User: My target is the eukaryotic large ribosomal subunit protein eL38: MPKQITEIKDFLVLARRKDAKIVKIKKNSLNVKFKVRCSRYLFTLVVNDKDKAEKLKQSLPPGIQVIELK

The starting nanobody, numbered sequentially like the target, is: QVQLVESGGGLVQAGDSLRLSCAASGLTISKYNVGWFRQAPGREREFVASITLLDFVYYGTDSVKGRFAISRDNAKNTMYLQMNSLKPEDTAVYYCAAIRKVGGEMIVDYWGQGTQVTVSS

Modelled complex:
Amino acid sequence: MPKQITEIKDFLVLARRKDAKIVKIKKNSLNVKFKVRCSRYLFTLVVNDKDKAEKLKQSLPPGIQVIELK
Amino acid sequence: QVQLVESGGGLVQAGDSLRLSCAASGLTISKYNVGWFRQAPGREREFVASITLLDFVYYGTDSVKGRFAISRDNAKNTMYLQMNSLKPEDTAVYYCAAIRKVGGEMIVDYWGQGTQVTVSS
Repeated sequence: MPKQITEIKDFLVLARRKDAKIVKIKKNSLNVKFKVRCSRYLFTLVVNDKDKAEKLKQSLPPGIQVIELK
Repeated sequence: QVQLVESGGGLVQAGDSLRLSCAASGLTISKYNVGWFRQAPGREREFVASITLLDFVYYGTDSVKGRFAISRDNAKNTMYLQMNSLKPEDTAVYYCAAIRKVGGEMIVDYWGQGTQVTVSS
């Protein structure tokens, strides 16, 4: 089930869960979307600032797979 | 030239505390992910703790979580590892590191020289 969240800190809490396996990152013309699946939910964070998006990418938990999409 | 210099290691007894320091020169630690790794004799170097450039903290195993605390002082360009309730299995050479994430992997750009921590029973 898709869910949108708004805070970077909340996304990082989700990404630290044991059931979070993959973070997908998609750069769009207006924003960067970060997606993580936890249990049956797909959580999406939309980051409008590309510098903040790069900092978030660098702050992802160790051991999680990161896939950058076109 | 980038240098990371560890200090604060030593010989202590089980249950003691130590604080390791890592002084950086040639880089600004607030702009990096920084962390600590350790290597016991005959074992692979293992991840202990990191603090990201957004100040999020990660620990390598549950056995160190709650006992160890990573921090940094950006004004002193120094990071720290507070180690409490030390156990003999914590005996290792501890290295500080400047880290990048590439894909999903931690890549260490710079290593410190290492400081020995020995915990006797």

Where is the site?

Advisor: It spans two target helices, bearing Lys9 to Arg16 and Lys55 to Ser59, and the loop around Pro62. All structures and binding effects here are predicted, not measured. Each variant is compared with the template, the best design so far.

User: Leucine 53 to phenylalanine and tyrosine 58 to valine alter CDR2. Leu53 touches target Lys55 and Gln58; Tyr58 touches target Arg16 and Leu60 through Pro62, and hydrogen-bonds to Ser59's backbone. Where does this variant stand?

Advisor: Far behind the template in predicted binding, with no reliable pose. Valine may leave a gap, or phenylalanine may crowd the helix.

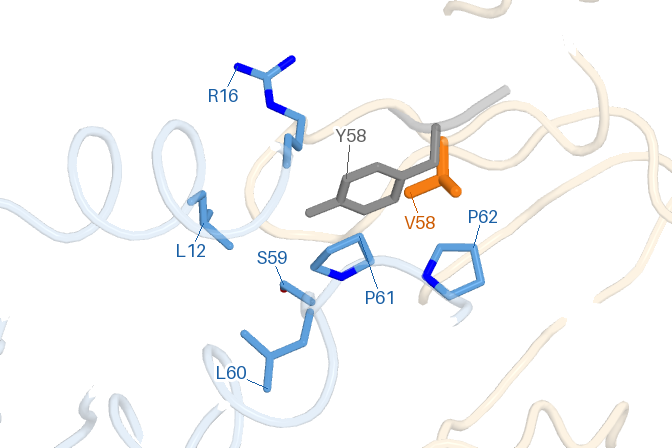
Tyrosine 58 to valine (old gray, new orange) near target Arg16 and Pro62 (blue). Here and below, any dashes link polar atoms that lie close in one sampled model; the description keeps to bonds found in a majority of the models.

User: In CDR2, Thr52 hydrogen-bonds to target Ser59, and Leu54 lies against target Lys55 and Ser59. Is threonine 52 to isoleucine with leucine 54 to alanine harmful or helpful?

Advisor: Very harmful, by prediction. No convincing complex forms, perhaps because a hydroxyl and some packing go together.

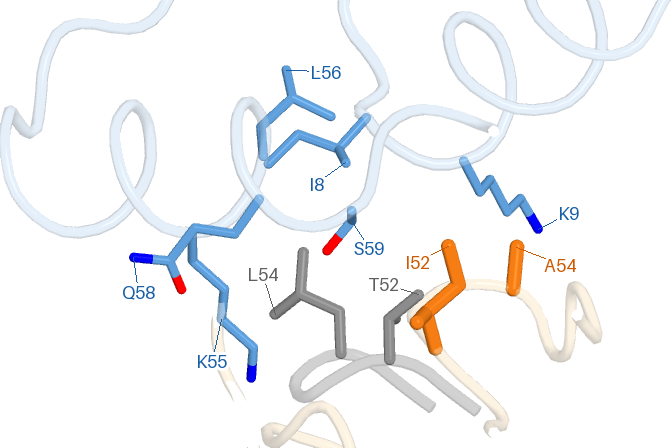
Threonine 52 to isoleucine and leucine 54 to alanine near target Lys55 and Ser59.

User: CDR3's Arg100 and Gly103 graze target Gln58 and Val66, respectively. With leucine 54 to isoleucine, arginine 100 to isoleucine and glycine 103 to alanine, do we lose affinity?

Advisor: Yes, predicted affinity falls sharply, and placement is uncertain. Isoleucine's branching might fit poorly at 54, but no substitution is isolated.

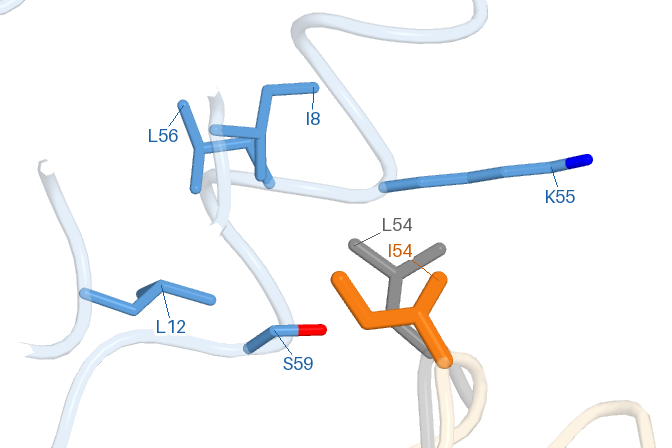
Leucine 54 to isoleucine near target Lys55 and Ser59.

User: CDR2's Phe56 rests on target Lys9 and Leu12. Keep or cut leucine 54 to asparagine, phenylalanine 56 to leucine and tyrosine 58 to phenylalanine?

Advisor: Cut; modelled binding worsens greatly, without a dependable pose. Losing nonpolar surface and Tyr58's hydroxyl could both matter.

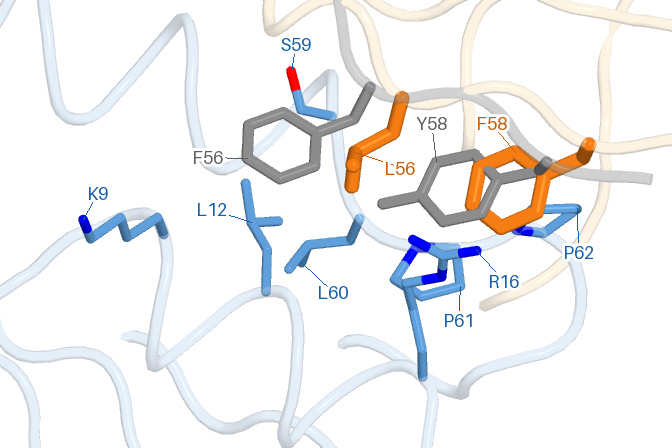
Tyrosine 58 to phenylalanine and phenylalanine 56 to leucine near target Leu12 and Arg16.

User: CDR3's Lys101 contacts target Gln58 and Leu60 and hydrogen-bonds to Pro61's backbone. Do phenylalanine 56 to tyrosine, tyrosine 58 to aspartate and lysine 101 to leucine improve binding?

Advisor: Yes, predicted binding goes up, and this becomes the template. Tyr56 meets target Leu12 and Arg16. Asp58 forms a salt bridge with Arg16 and touches Pro62. Leu101 keeps a backbone hydrogen bond to target Gln58 and covers Leu60 and Pro62. Binder Asn33 gains packing against Gln58, and binder Gly104 a backbone hydrogen bond with target Gly63. Charge pairing and nonpolar packing plausibly share the credit.

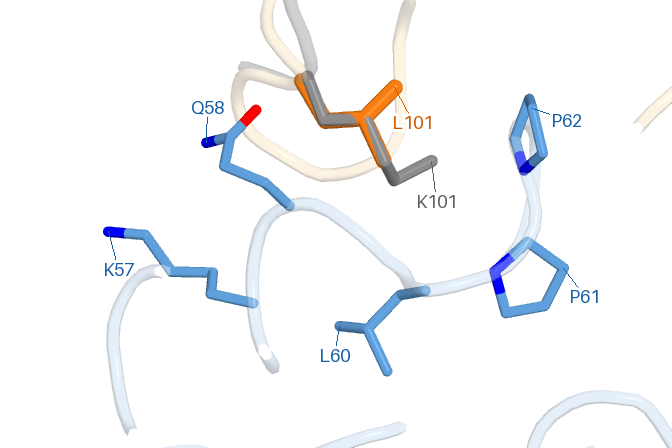
Lysine 101 to leucine near target Gln58, Leu60 and Pro62.

User: CDR2's Val57 only brushes target Arg16. Where does valine 57 to isoleucine with leucine 101 to proline stand?

Advisor: About level in the predictions, so the template stays. Ile57 still brushes Arg16. Pro101, lacking an amide hydrogen, loses the backbone bond and touches only target Gln58. The contacts don't explain this tolerance.

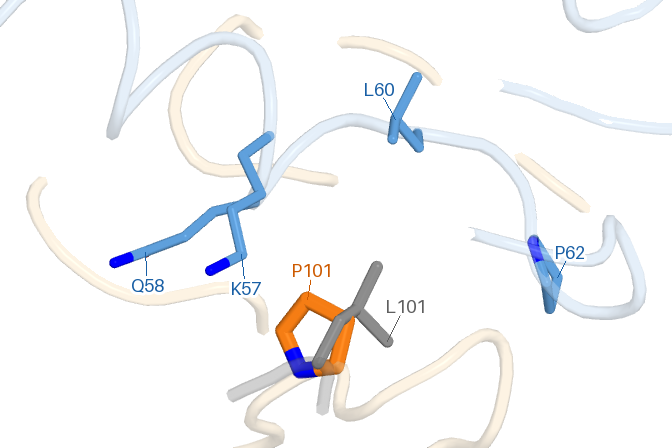
Leucine 101 to proline near target Gln58 and Pro62.

User: Is leucine 54 to isoleucine with tyrosine 56 to arginine, replacing the ring on target Leu12 and Arg16, harmful or helpful?

Advisor: Severely harmful, as modelled, with no trustworthy pose. Arginine may repel Arg16, though Ile54 is also suspect.

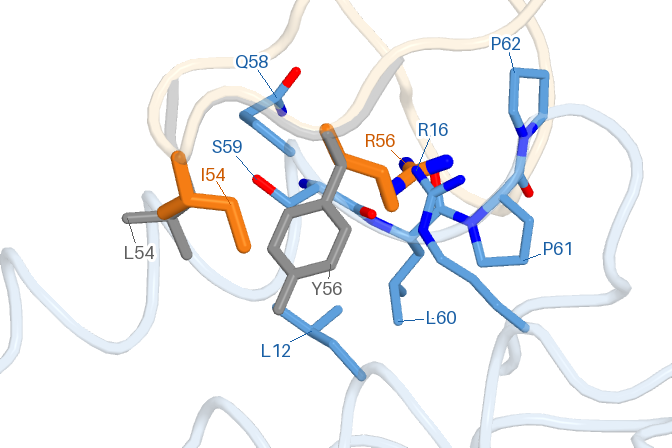
Leucine 54 to isoleucine and tyrosine 56 to arginine, overlaid on the template's pose near target Arg16 and Ser59.

User: Leu101 sits against the target loop. With arginine 100 to leucine and leucine 101 to serine, do we lose affinity?

Advisor: Yes, computed affinity drops steeply. Leu100 grazes target Gln58, and Ser101 only skims Lys57 and Gln58. Binder Tyr56, Val102 and Gly103 gain contacts, while Asn33 loses packing. Since proline was tolerated at 101, serine's polarity or losing Arg100 may matter more than size.

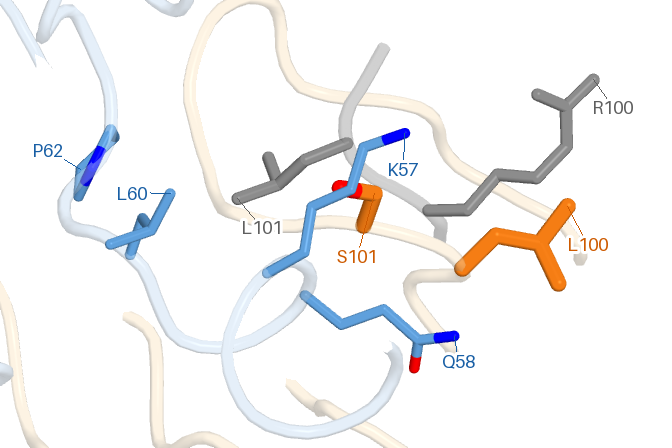
Leucine 101 to serine and arginine 100 to leucine near target Gln58.

User: Leu53 leans on target Lys55, and Asp58 pairs with target Arg16. Keep or cut leucine 53 to glycine with aspartate 58 to glycine?

Advisor: Cut; expected binding is far weaker, and the pose unresolved. Glycines remove both side chains and may loosen CDR2.

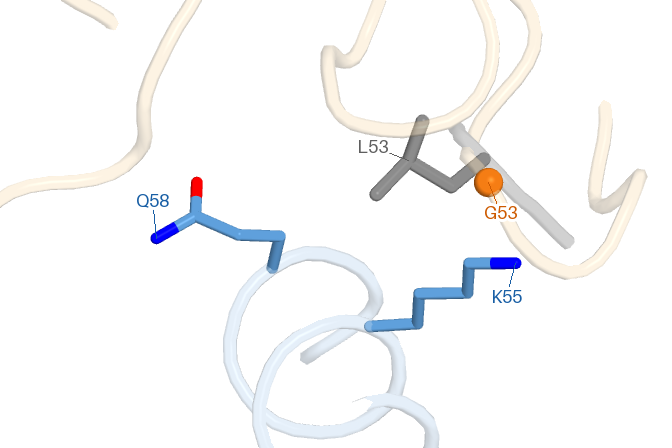
Leucine 53 to glycine near target Lys55 and Gln58.

User: Thr52 bonds to target Ser59. Do threonine 52 to aspartate, tyrosine 56 to threonine and glycine 103 to threonine improve binding?

Advisor: No, the variant is predicted to bind much worse, with no clear docking. Losing the aromatic ring is one possible cause.

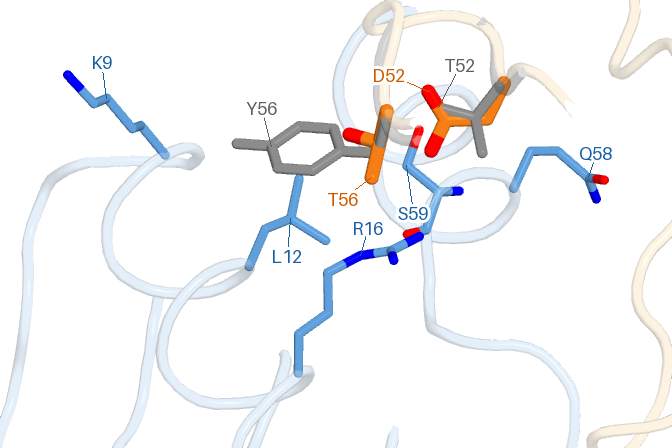
Threonine 52 to aspartate and tyrosine 56 to threonine, overlaid on the template's pose near target Ser59 and Leu12.

User: Where does leucine 53 to isoleucine, against target Lys55 and Gln58, stand when combined with valine 57 to isoleucine?

Advisor: Ahead in predicted binding, making it the template. Both positions keep their partners, and framework Phe47 picks up target Pro62. CDR2 may settle differently, though the contacts explain little.

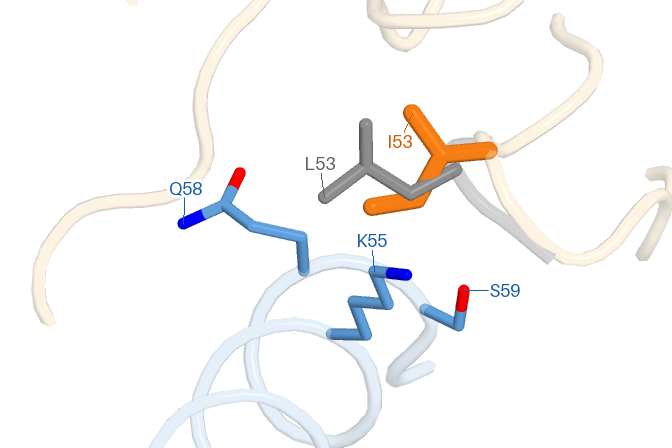
Leucine 53 to isoleucine near target Lys55 and Gln58.

User: CDR3's Gly104 bonds backbone to backbone with target Gly63. Is isoleucine 53 to leucine with glycine 104 to glutamate harmful or helpful?

Advisor: Harmful, the prediction suggests. Leu53 touches only target Lys55, and Glu104 trades the bond for contact with target Gln65. That backbone pairing may need glycine's flexibility.

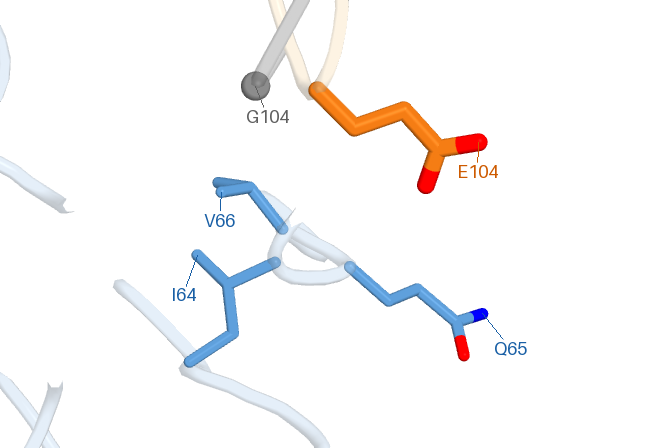
Glycine 104 to glutamate near target Gln65.

User: Tyr56 now also hydrogen-bonds to target Lys9's backbone. With tyrosine 56 to aspartate, leucine 101 to phenylalanine and glycine 103 to threonine, do we lose affinity?

Advisor: Yes, predicted affinity plunges, leaving no credible pose. Aspartate probably suits target Leu12 poorly, and CDR3 may be crowded.

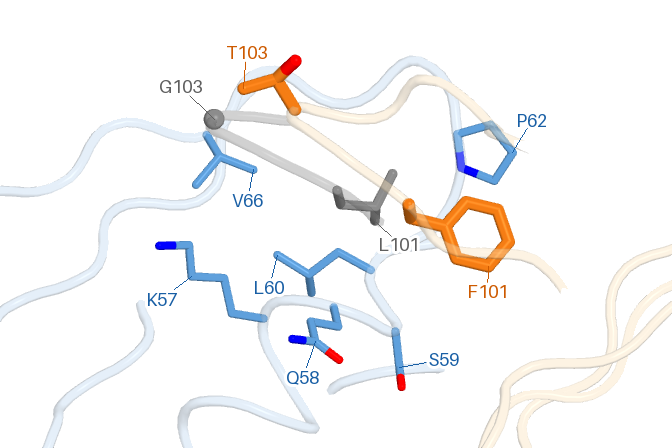
Leucine 101 to phenylalanine and glycine 103 to threonine near target Pro62 and Val66.

User: Leu54 meets a target helix, and Gly103 and Gly104 lie near the target loop. Keep or cut leucine 54 to serine, glycine 103 to methionine and glycine 104 to tyrosine?

Advisor: Cut; computed binding worsens drastically, and docking is uncertain. Serine offers less packing, while bulky replacements could distort CDR3.

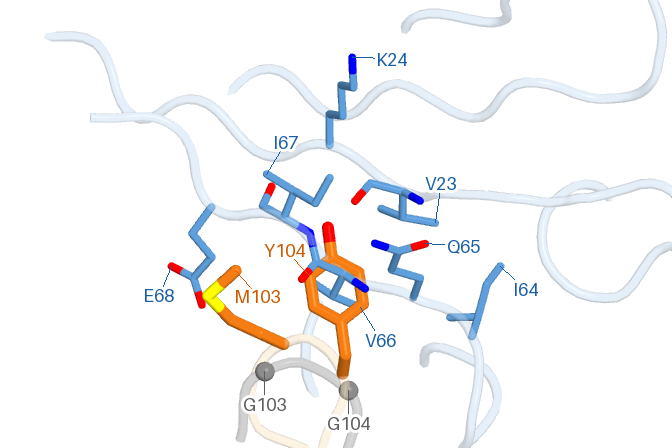
Glycine 104 to tyrosine and glycine 103 to methionine, overlaid on the template's pose near target Gln65 and Val66.

User: Does aspartate 58 to arginine, opposite target Arg16, improve binding together with arginine 100 to isoleucine?

Advisor: No, modelled binding is far worse, with no settled pose. Repulsion likely replaces the salt bridge, though Ile100 may contribute.

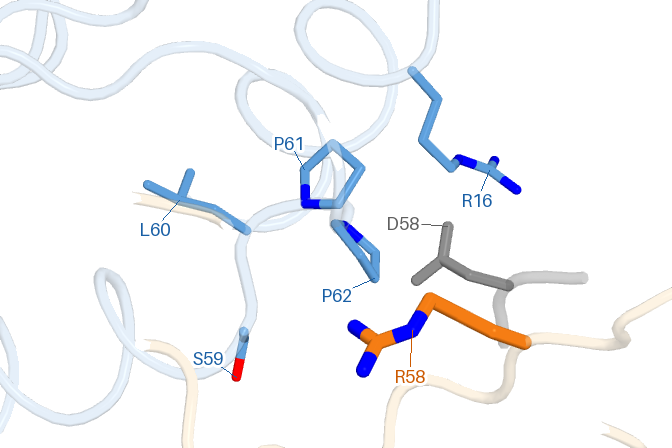
Aspartate 58 to arginine near target Arg16.

User: CDR1's Asn33 hydrogen-bonds to target Gln58's backbone. Where does asparagine 33 to aspartate, with leucine 54 to tryptophan and glycine 104 to aspartate, stand?

Advisor: Far behind the template, by prediction, and not reliably placed. Aspartate cannot donate asparagine's hydrogen bond, and tryptophan may be too large.

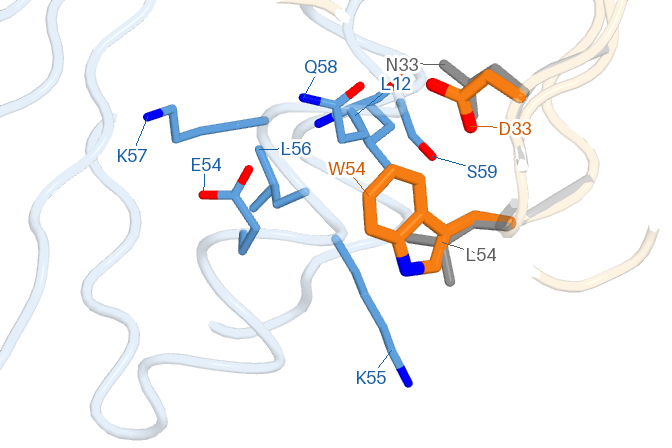
Leucine 54 to tryptophan and asparagine 33 to aspartate, overlaid on the template's pose near target Lys55 and Gln58.

User: Thr52 and Leu101 hold target Ser59 and Gln58, respectively. Is threonine 52 to histidine with leucine 101 to tyrosine harmful or helpful?

Advisor: Strongly harmful to predicted binding. No convincing arrangement emerges, possibly because the rings lack room.

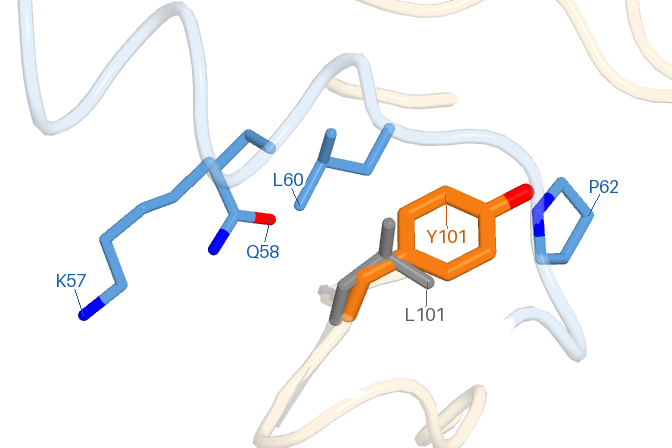
Leucine 101 to tyrosine, overlaid on the template's pose near target Gln58 and Pro62.

User: CDR1's Tyr32 has no consistent target contact, while Tyr56 meets target Lys9, Leu12 and Arg16. With tyrosine 32 to arginine and tyrosine 56 to phenylalanine, do we lose affinity?

Advisor: No, we gain predicted affinity, and this becomes the template. Phe56 gives up the hydrogen bond but packs against target Lys9, Leu12, Val13 and Arg16, while Ile53 loses target Gln58. Broader nonpolar contact may help, although Arg32, with no steady partner, could act indirectly.

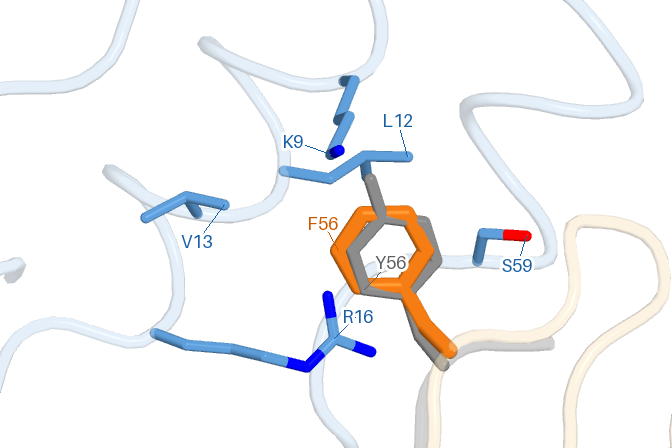
Tyrosine 56 to phenylalanine near target Leu12 and Val13.

User: Asn33 holds target Gln58, and Ile53 touches target Lys55. Keep or cut asparagine 33 to aspartate with isoleucine 53 to leucine?

Advisor: Cut; expected binding worsens greatly, without a dependable pose. Earlier templates accommodate Leu53, so the likelier cause is aspartate facing a backbone carbonyl.

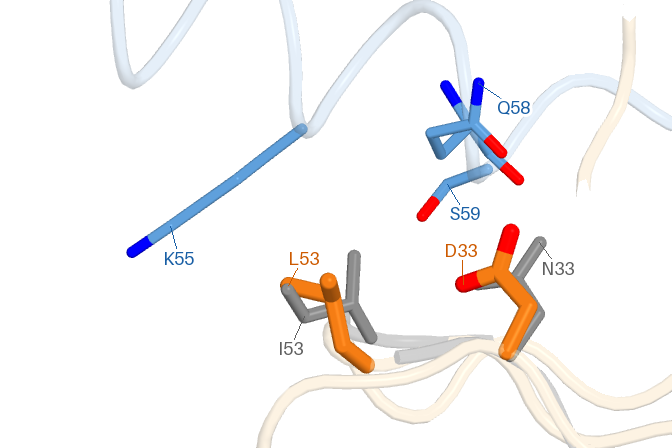
Isoleucine 53 to leucine and asparagine 33 to aspartate near target Lys55 and Gln58.

User: Which design is best overall?

Advisor: The current template, with a confidently modelled interface and far better predicted binding than the start. It carries Arg32, Ile53, Ile57, Asp58 and Leu101, with Phe56 restored: QVQLVESGGGLVQAGDSLRLSCAASGLTISKRNVGWFRQAPGREREFVASITILDFIDYGTDSVKGRFAISRDNAKNTMYLQMNSLKPEDTAVYYCAAIRLVGGEMIVDYWGQGTQVTVSS

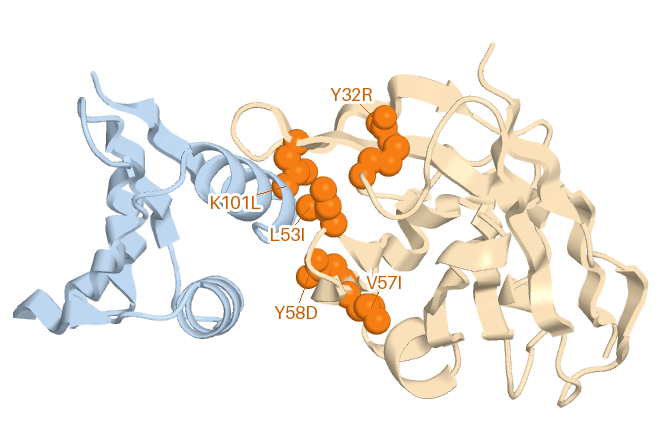
The final complex, target pale blue and binder pale orange, with side chains changed from the start as orange spheres.

User: What does this target want from a binder?

Advisor: In CDR2, the predictions favor Thr52's hydroxyl on target Ser59, aliphatic Ile53 and Leu54 against target Lys55, an aromatic ring at 56 over target Leu12, and acidic Asp58 opposite target Arg16. Elsewhere they favor Asn33's amide at target Gln58's backbone, nonpolar Leu101 and Met106 on target Pro62, and flexible Gly104 beside target Gly63.

They disfavor variants that replace binder Thr52, Leu54 or Arg100, remove the ring at 56, put aspartate at 33, bring positive charge toward target Arg16, or add bulk at 101, 103 or 104. Because every variant combines substitutions, these individual preferences remain inferences.